The binder covers the exposed edge of a β-strand in a DUF1937 domain-containing protein from Rhodococcus, along with a neighbouring helix and loops. All structures and binding outcomes here are computer predictions, and none is an experimental measurement.

Target: MRKIFLACPYSHADERVVHERFLACNEVAATIVESGNVIFSQVSMSHPINLAFKTIDPSEVGKLWAPVDAHFMESMDELIILDVDGWDRSSGLTSSRP

Starting minibinder, 90 residues: MRSSDLFEYAFLFGGVVITIDATDDNLIHFSIEEVDDEDGPEETAEEAADELLSFIKKNMKSEEQAEYIASTLIRFILRFRRAVLRELEQ

Co-folded model of the target and the binder:
């Protein structure tokens, strides 16, 4: 049984990008759950809750989530970061050796 | 871990090995394992952090992405190590 923390860059000036990130995180999280593994998907949990905040400075939202993130990270074995532009496969980093 | 399209990078940091799997175009997977390897060559924490940051910067399209990945991974490693230290004290 794998225990996975799923992270994704969240904040963006374009709210459509934020929404797309939320949906993508949900899809990855669904796959992990279907495989019988433990998941904490930070954006899946935080995005609907962020929409419920009424008076929070957007620059302070990360501070509010920091204790929650820390709690779940302490119990996890794996970290997945989503919505990266992928690794640059043309850079020549195809070996597993340092 | 699959070897054909997988990229694996491992370093020792505080008694753990971090394995990086970047075969998917839109996600990076990090796994952390405790190791009981006290006799092998060991990088200092500064050397390990510099090596990790250099690796991330080389492979990301933007400096902003590299900073996000590095900071997130460092926070994750520190939390894992903290949990291990608490177990050993009990």

Initially, the binder's fourth strand pairs with the target's edge strand around Leu79 and Ile81, and its second helix lies alongside. Each variant is compared with the template, the best design so far. Mutations always belong to the binder.

## Variant 1

Ile32Asn with Gln65Tyr is predicted to be very harmful. No reliable complex emerges. In the template, Ile32 makes a backbone hydrogen bond to target Asp77, and Gln65 rests against target Val84 and Asp85, where a ring may be too bulky.

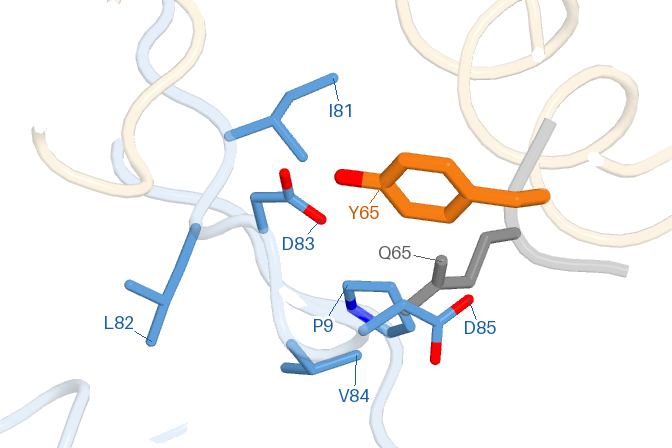
Gln65Tyr near target Val84 and Asp85, with the old side chain gray, the new orange and target residues blue. The close-ups each come from a single predicted structure, whose polar contacts are dashed; the text goes by what most predictions agree on, which may be fewer bonds.

## Variant 2

Glu8Leu and Tyr68Val are predicted to be severely harmful, leaving the binder's placement uncertain. Glu8 only grazes the target, but Tyr68 lies against the target's Cys8, Pro9 and Ile81. Valine may be too short to span them.

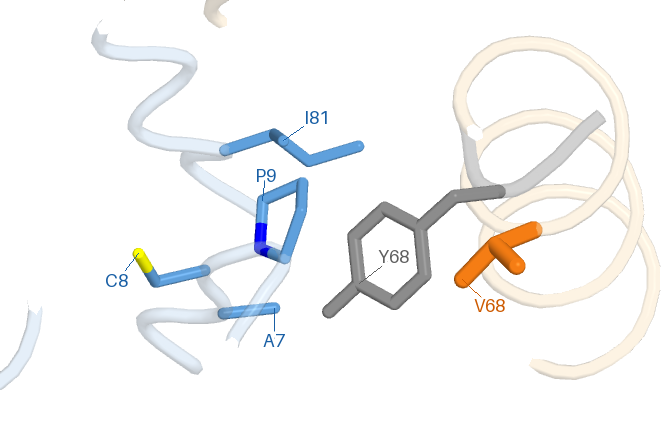
Tyr68Val beside target Cys8, Pro9 and Ile81.

## Variant 3

Combining Leu27His and Phe76Tyr is predicted to be very harmful, and no dependable pose results. Both add polarity at packed positions: Leu27 meets target Ile80 and Leu82, and Phe76 covers a patch including target Met73, Met76 and Leu79.

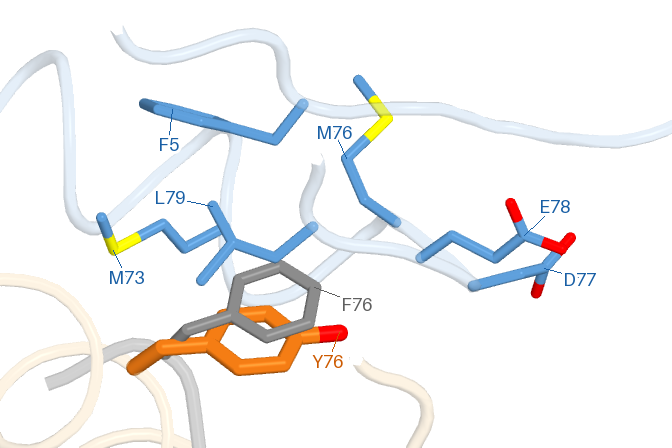
Phe76Tyr among target Met73, Met76 and Leu79.

## Variant 4

Glu8Ile, Asn59Gln and Leu73Tyr are predicted to be harmful. Asn59 originally touches target Trp87 and Leu93, and Leu73 meets target Leu79. Tyrosine might crowd the latter contact, but the variant's pose is too uncertain to tell.

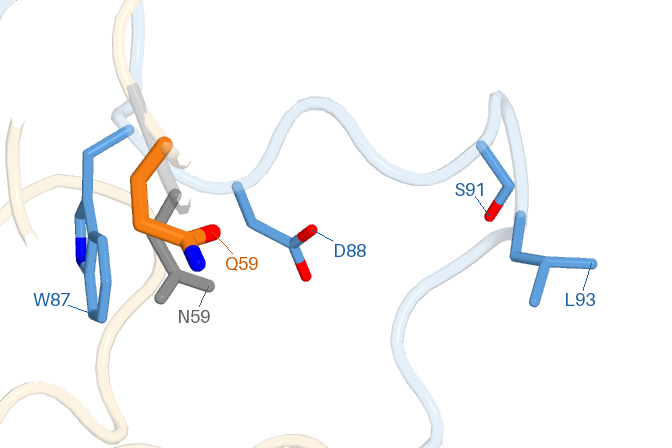
Asn59Gln near target Trp87, Asp88 and Leu93.

## Variant 5

The pair Ile20Met and Tyr68His is predicted to be harmful. Position 20 has no lasting contact either way. The binder shifts, and His68 keeps target Pro9 but loses Cys8 and Ile81, suggesting that a smaller, polar ring covers this patch poorly.

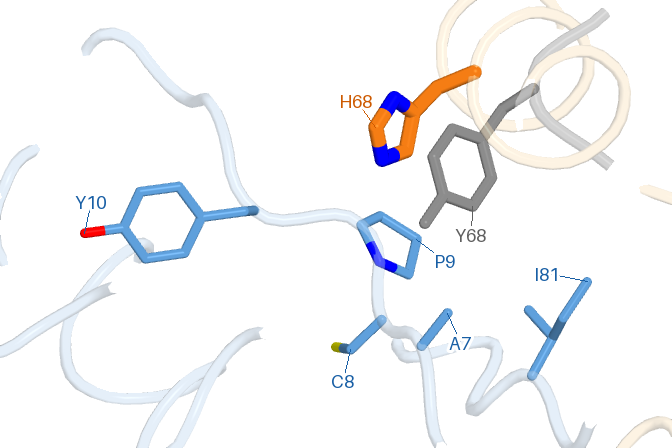
Tyr68His beside target Cys8, Pro9 and Ile81.

## Variant 6

Together, Glu8Leu, Phe30Tyr and Ile69Tyr are predicted to be highly harmful, with no credible docking. Phe30 and Ile69 both contact target Ile81 in the template, and two tyrosines may overfill that greasy space.

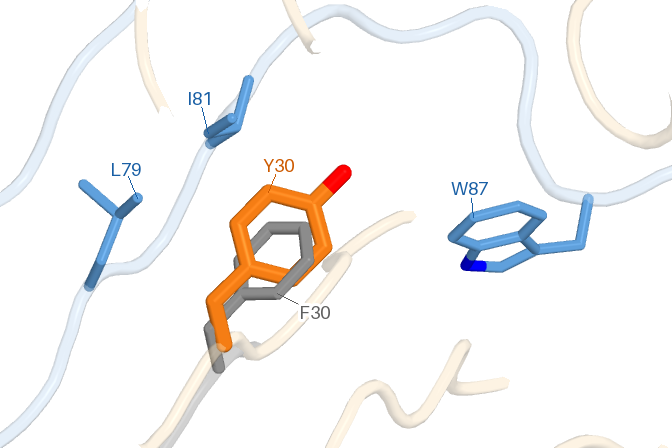
Phe30Tyr near target Leu79, Ile81 and Trp87, with the variant overlaid on the template's pose.

## Variant 7

Leu6Met plus Arg86Val is predicted to be harmful. Neither residue at position 6 holds a contact, while Val86 gives up arginine's salt bridge to target Glu74. That is a plausible cost, though contacts with target Asp88 and Leu93 also disappear.

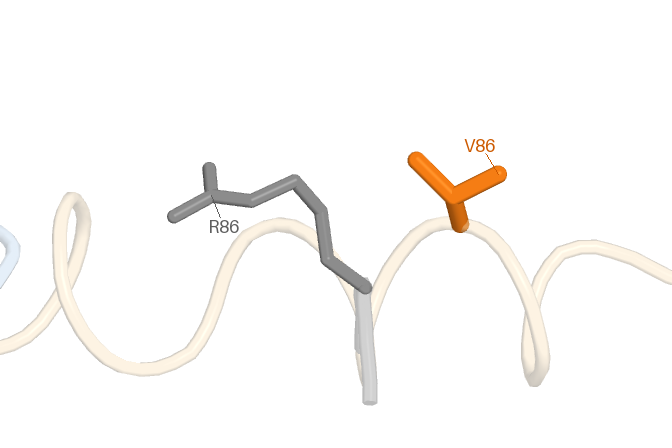
Arg86Val, with the old binder overlaid on the new pose and no target residue near enough to draw.

## Variant 8

Phe76Leu and Ala83Leu are predicted to be very harmful, and the pose becomes unreliable. Leucine offers less surface than the ring at 76 and adds bulk where Ala83 brushes target Glu74. Either could unseat the helix.

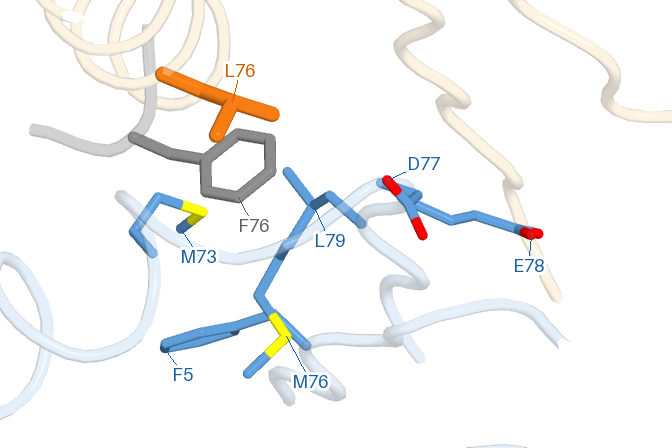
Phe76Leu among target Met73, Met76 and Leu79.

## Variant 9

The set His29Gln, Asn59Trp and Met60His is predicted to be harmful. Gln29 retains target Ile80 but drops the hydrogen bond to target Glu78, and Trp59 finds no stable partner. His60 trades target Val84 and Trp87 for a hydrogen bond to Asp83, apparently too little compensation.

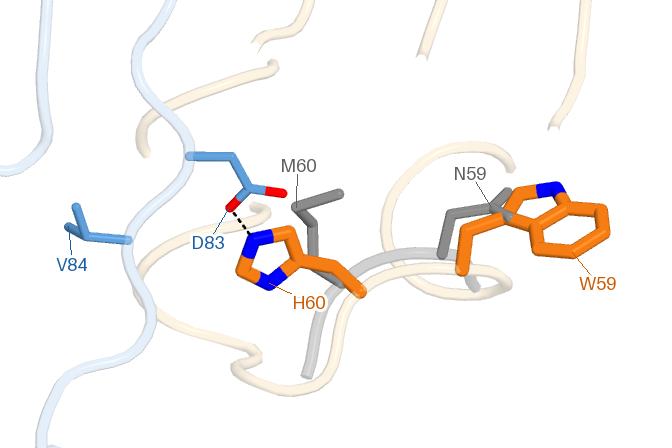
Met60His and Asn59Trp near target Asp83 and Val84, with the old binder overlaid on the new pose.

## Variant 10

Thr23Trp with Asp25Gln is predicted to be harmful. A hydrogen bond and a salt bridge to target Arg89 both vanish. Trp23 reaches target Ile80, but binder Leu27 loses it, so the ring may merely displace existing packing.

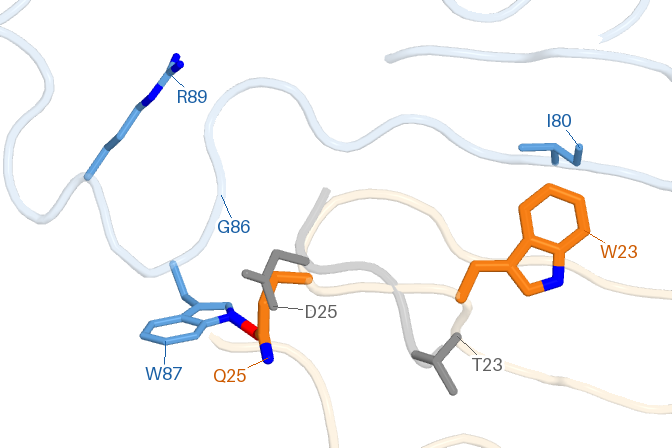
Asp25Gln and Thr23Trp near target Ile80, Trp87 and Arg89.

## Variant 11

Met60His, Phe76Tyr and Arg82Tyr are predicted to be harmful in combination. His60 hydrogen-bonds to target Asp83, and Tyr76 to the backbone of target Met76 and Glu78. However, position 76 packs less widely, binder Ile32 loses its backbone bond, and position 82 no longer skims target Glu74. Added hydrogen bonds need not improve a design.

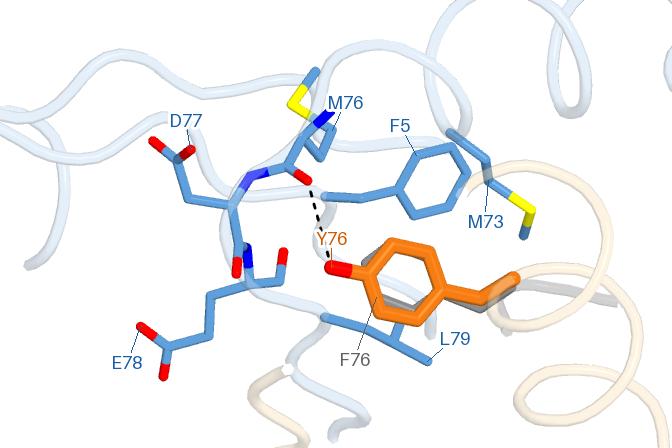
Phe76Tyr beside target Met73, Met76, Glu78 and Leu79.

## Variant 12

Asp24Val and Phe55Val are predicted to be harmful, yielding no trustworthy pose. Asp24 has no regular partner, whereas Phe55 touches target Trp87 and Leu93. Valine may shorten that reach or weaken the binder's own core.

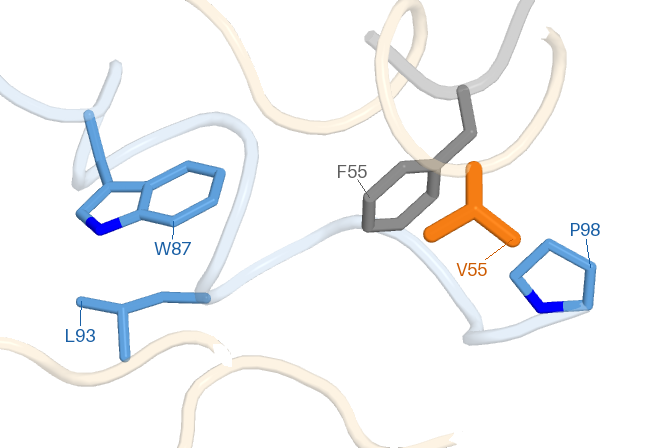
Phe55Val near target Trp87 and Leu93.

## Variant 13

Thr23Ser with Tyr68Phe is predicted to be helpful, and this variant becomes the template. Ser23 releases target Arg89. Phe68 loses the hydrogen bond to the target's Cys8 backbone but still covers Cys8, Pro9 and Ile81. Given the valine and histidine variants, a large nonpolar ring seems to suit this patch, although the contacts do not explain the gain itself.

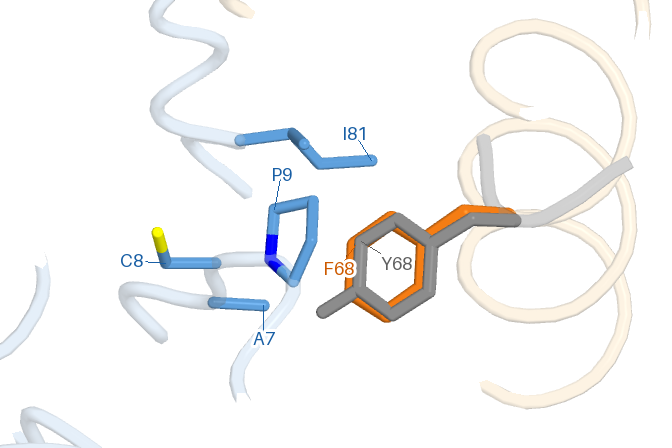
Tyr68Phe against target Cys8, Pro9 and Ile81.

## Variant 14

Asn26Tyr, Glu64Asn and Phe76Met are predicted to be severely harmful, with no convincing complex. Removing Glu64 should ease repulsion from target Asp88. But Asn26 bonds to the target's Asp83 backbone, and flexible methionine may poorly replace Phe76, which now also touches target Phe5.

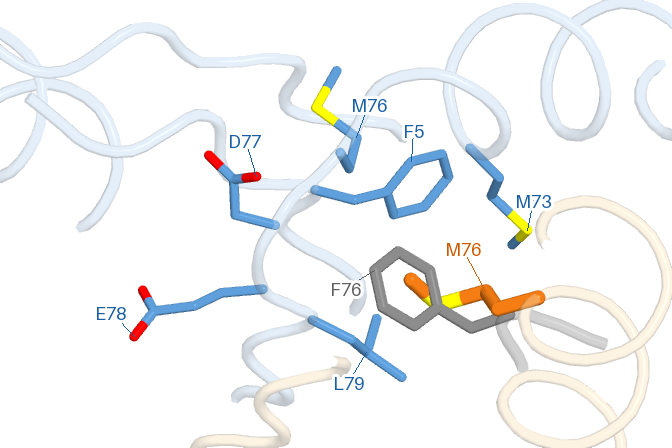
Phe76Met among target Phe5, Met73, Met76 and Leu79.

## Variant 15

Phe76Thr plus Phe80His is predicted to be very harmful, and the binder's position is unresolved. Phe80 only grazes target Met76, while small, polar threonine probably leaves much of the hydrophobic patch beneath Phe76 uncovered.

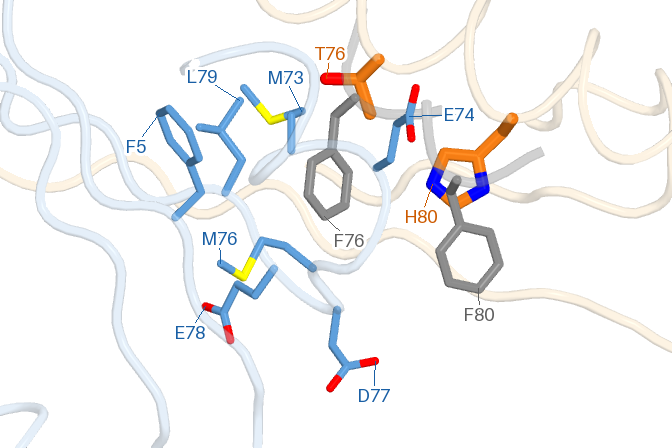
Phe76Thr and Phe80His near target Met73, Met76 and Leu79.

## Variant 16

The combination of Ile28Val, Thr72Gln and Arg79Ala is predicted to be helpful, and all three are carried forward. Val28 keeps the backbone bond to target Ile81 and touches Trp87. The longer Gln72 exchanges target Leu79 for Ala7 while retaining Ile81. Ala79 surrenders a salt bridge to target Glu74 but still packs there. The binder shifts, and new hydrogen bonds from its Asp25 and Asn26 to the target's Trp87 and Val84 backbone may contribute.

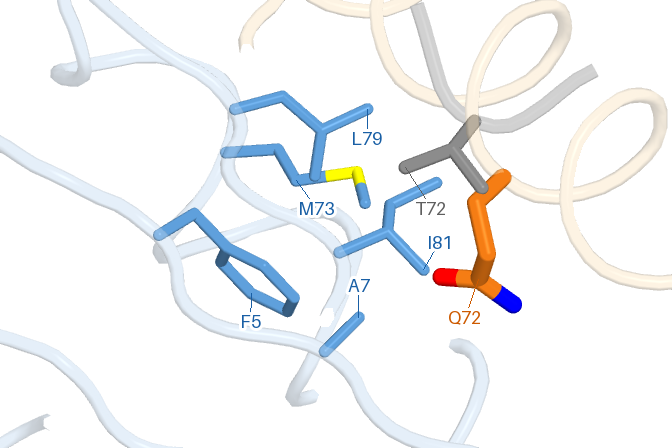
Thr72Gln near target Ala7, Leu79 and Ile81.

## Variant 17

Ala22Gly, Ile74Arg and Ala83Val are predicted to be harmful. Gly22 loses a backbone hydrogen bond to target Arg89, Arg74 makes no lasting contact, and Val83 presses on target Glu74. Binder Asn26 also loses hydrogen bonds, perhaps because glycine loosens its loop.

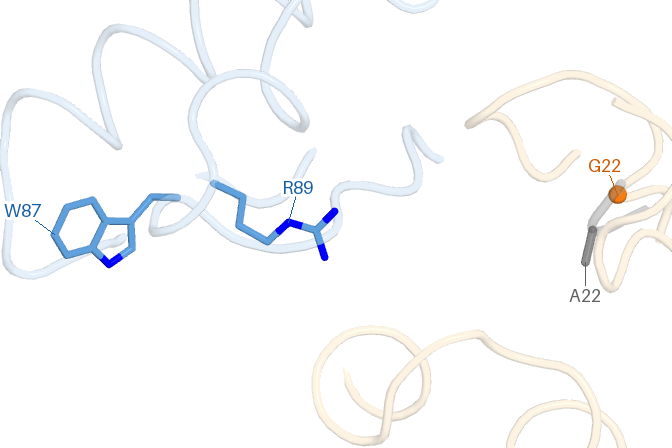
Ala22Gly near target Trp87 and Arg89.

## Variant 18

Asn26Gly with Lys58Glu is predicted to be harmful. Gly26 preserves the main-chain bond to target Asp83 but lacks the side chain that bonded to the Asp83 and Val84 backbone. Glu58 gains a contact with target Arg97, yet the binder shifts and sheds contacts with target Gly86 and Trp87.

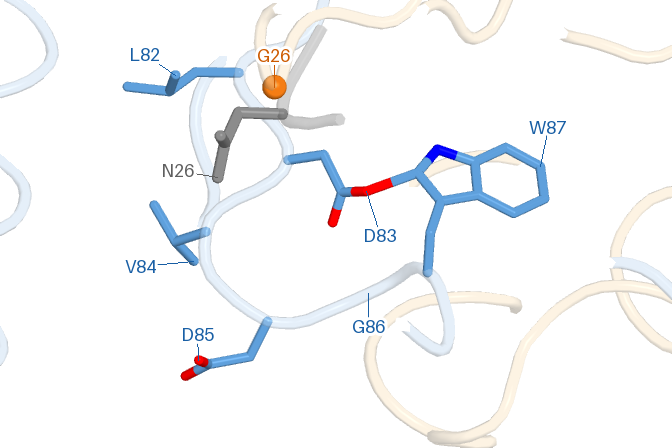
Asn26Gly beside target Asp83, Val84 and Trp87.

## Variant 19

Phe30Leu, Gln65Asn and Ile69Ala are predicted to be helpful, giving a new template. Leu30 keeps its backbone bond to target Leu79 but loses side-chain packing. Asn65 still hydrogen-bonds to target Asp83 and switches its other bond from the Gly86 backbone to Val84. Ala69 retains target Ile81 and releases Trp87. These smaller residues may let the binder settle differently: it shifts, and its Met60 and Lys61 engage target Asp83.

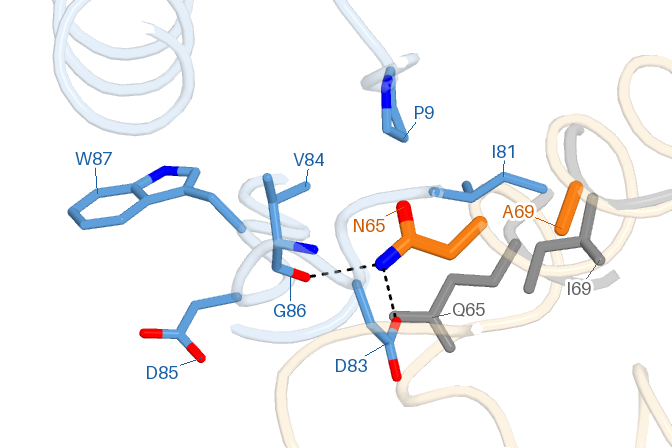
Gln65Asn and Ile69Ala near target Ile81, Asp83 and Val84.

## What the predictions favor

Variant 19 is the best design, with a confidently modelled interface and a large predicted improvement over the start. It combines the mutations of variants 13, 16 and 19, none of which is tested alone.

Final sequence: MRSSDLFEYAFLFGGVVITIDASDDNLVHLSIEEVDDEDGPEETAEEAADELLSFIKKNMKSEENAEFAASQLIRFILAFRRAVLRELEQ

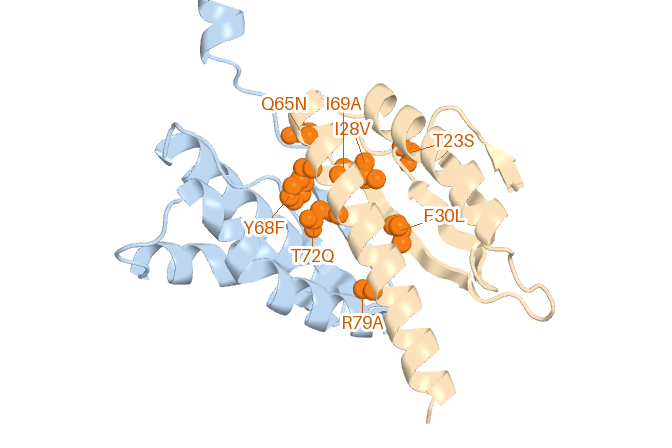
The final complex, with the target pale blue, the binder pale orange and side chains changed from the start as orange spheres.

The predictions favor strand pairing, with the backbone of binder residues 26, 28 and 30 bonded to target Asp83, Ile81 and Leu79. Along this strand, the binder's hydrophobic Leu27 covers target Ile80 and Leu82, and its His29 hydrogen-bonds to target Glu78.

On the binder's helix, they favor two phenylalanines: Phe68 over target Cys8, Pro9 and Ile81, and Phe76 over target Met73, Met76 and Leu79. Between them, Gln72 reaches target Ala7, and Leu73 supplies aliphatic packing. Compact residues suit binder positions 28, 30, 65, 69 and 79.

Polar partners hold the ends: binder Lys61 and Asn65 engage the target's Asp83–Asp85 loop, while binder Arg82 and Arg86 form salt bridges with target Glu74. The starting contacts with target Trp87, Arg89 and Leu93 appear dispensable.

With the caution that every mutation is tried in company, the predictions argue against replacing Phe76 or Asn26, putting small or polar residues at 68, removing Arg86, enlarging Ala83, or adding tyrosine at binder positions 30, 65, 69 or 73.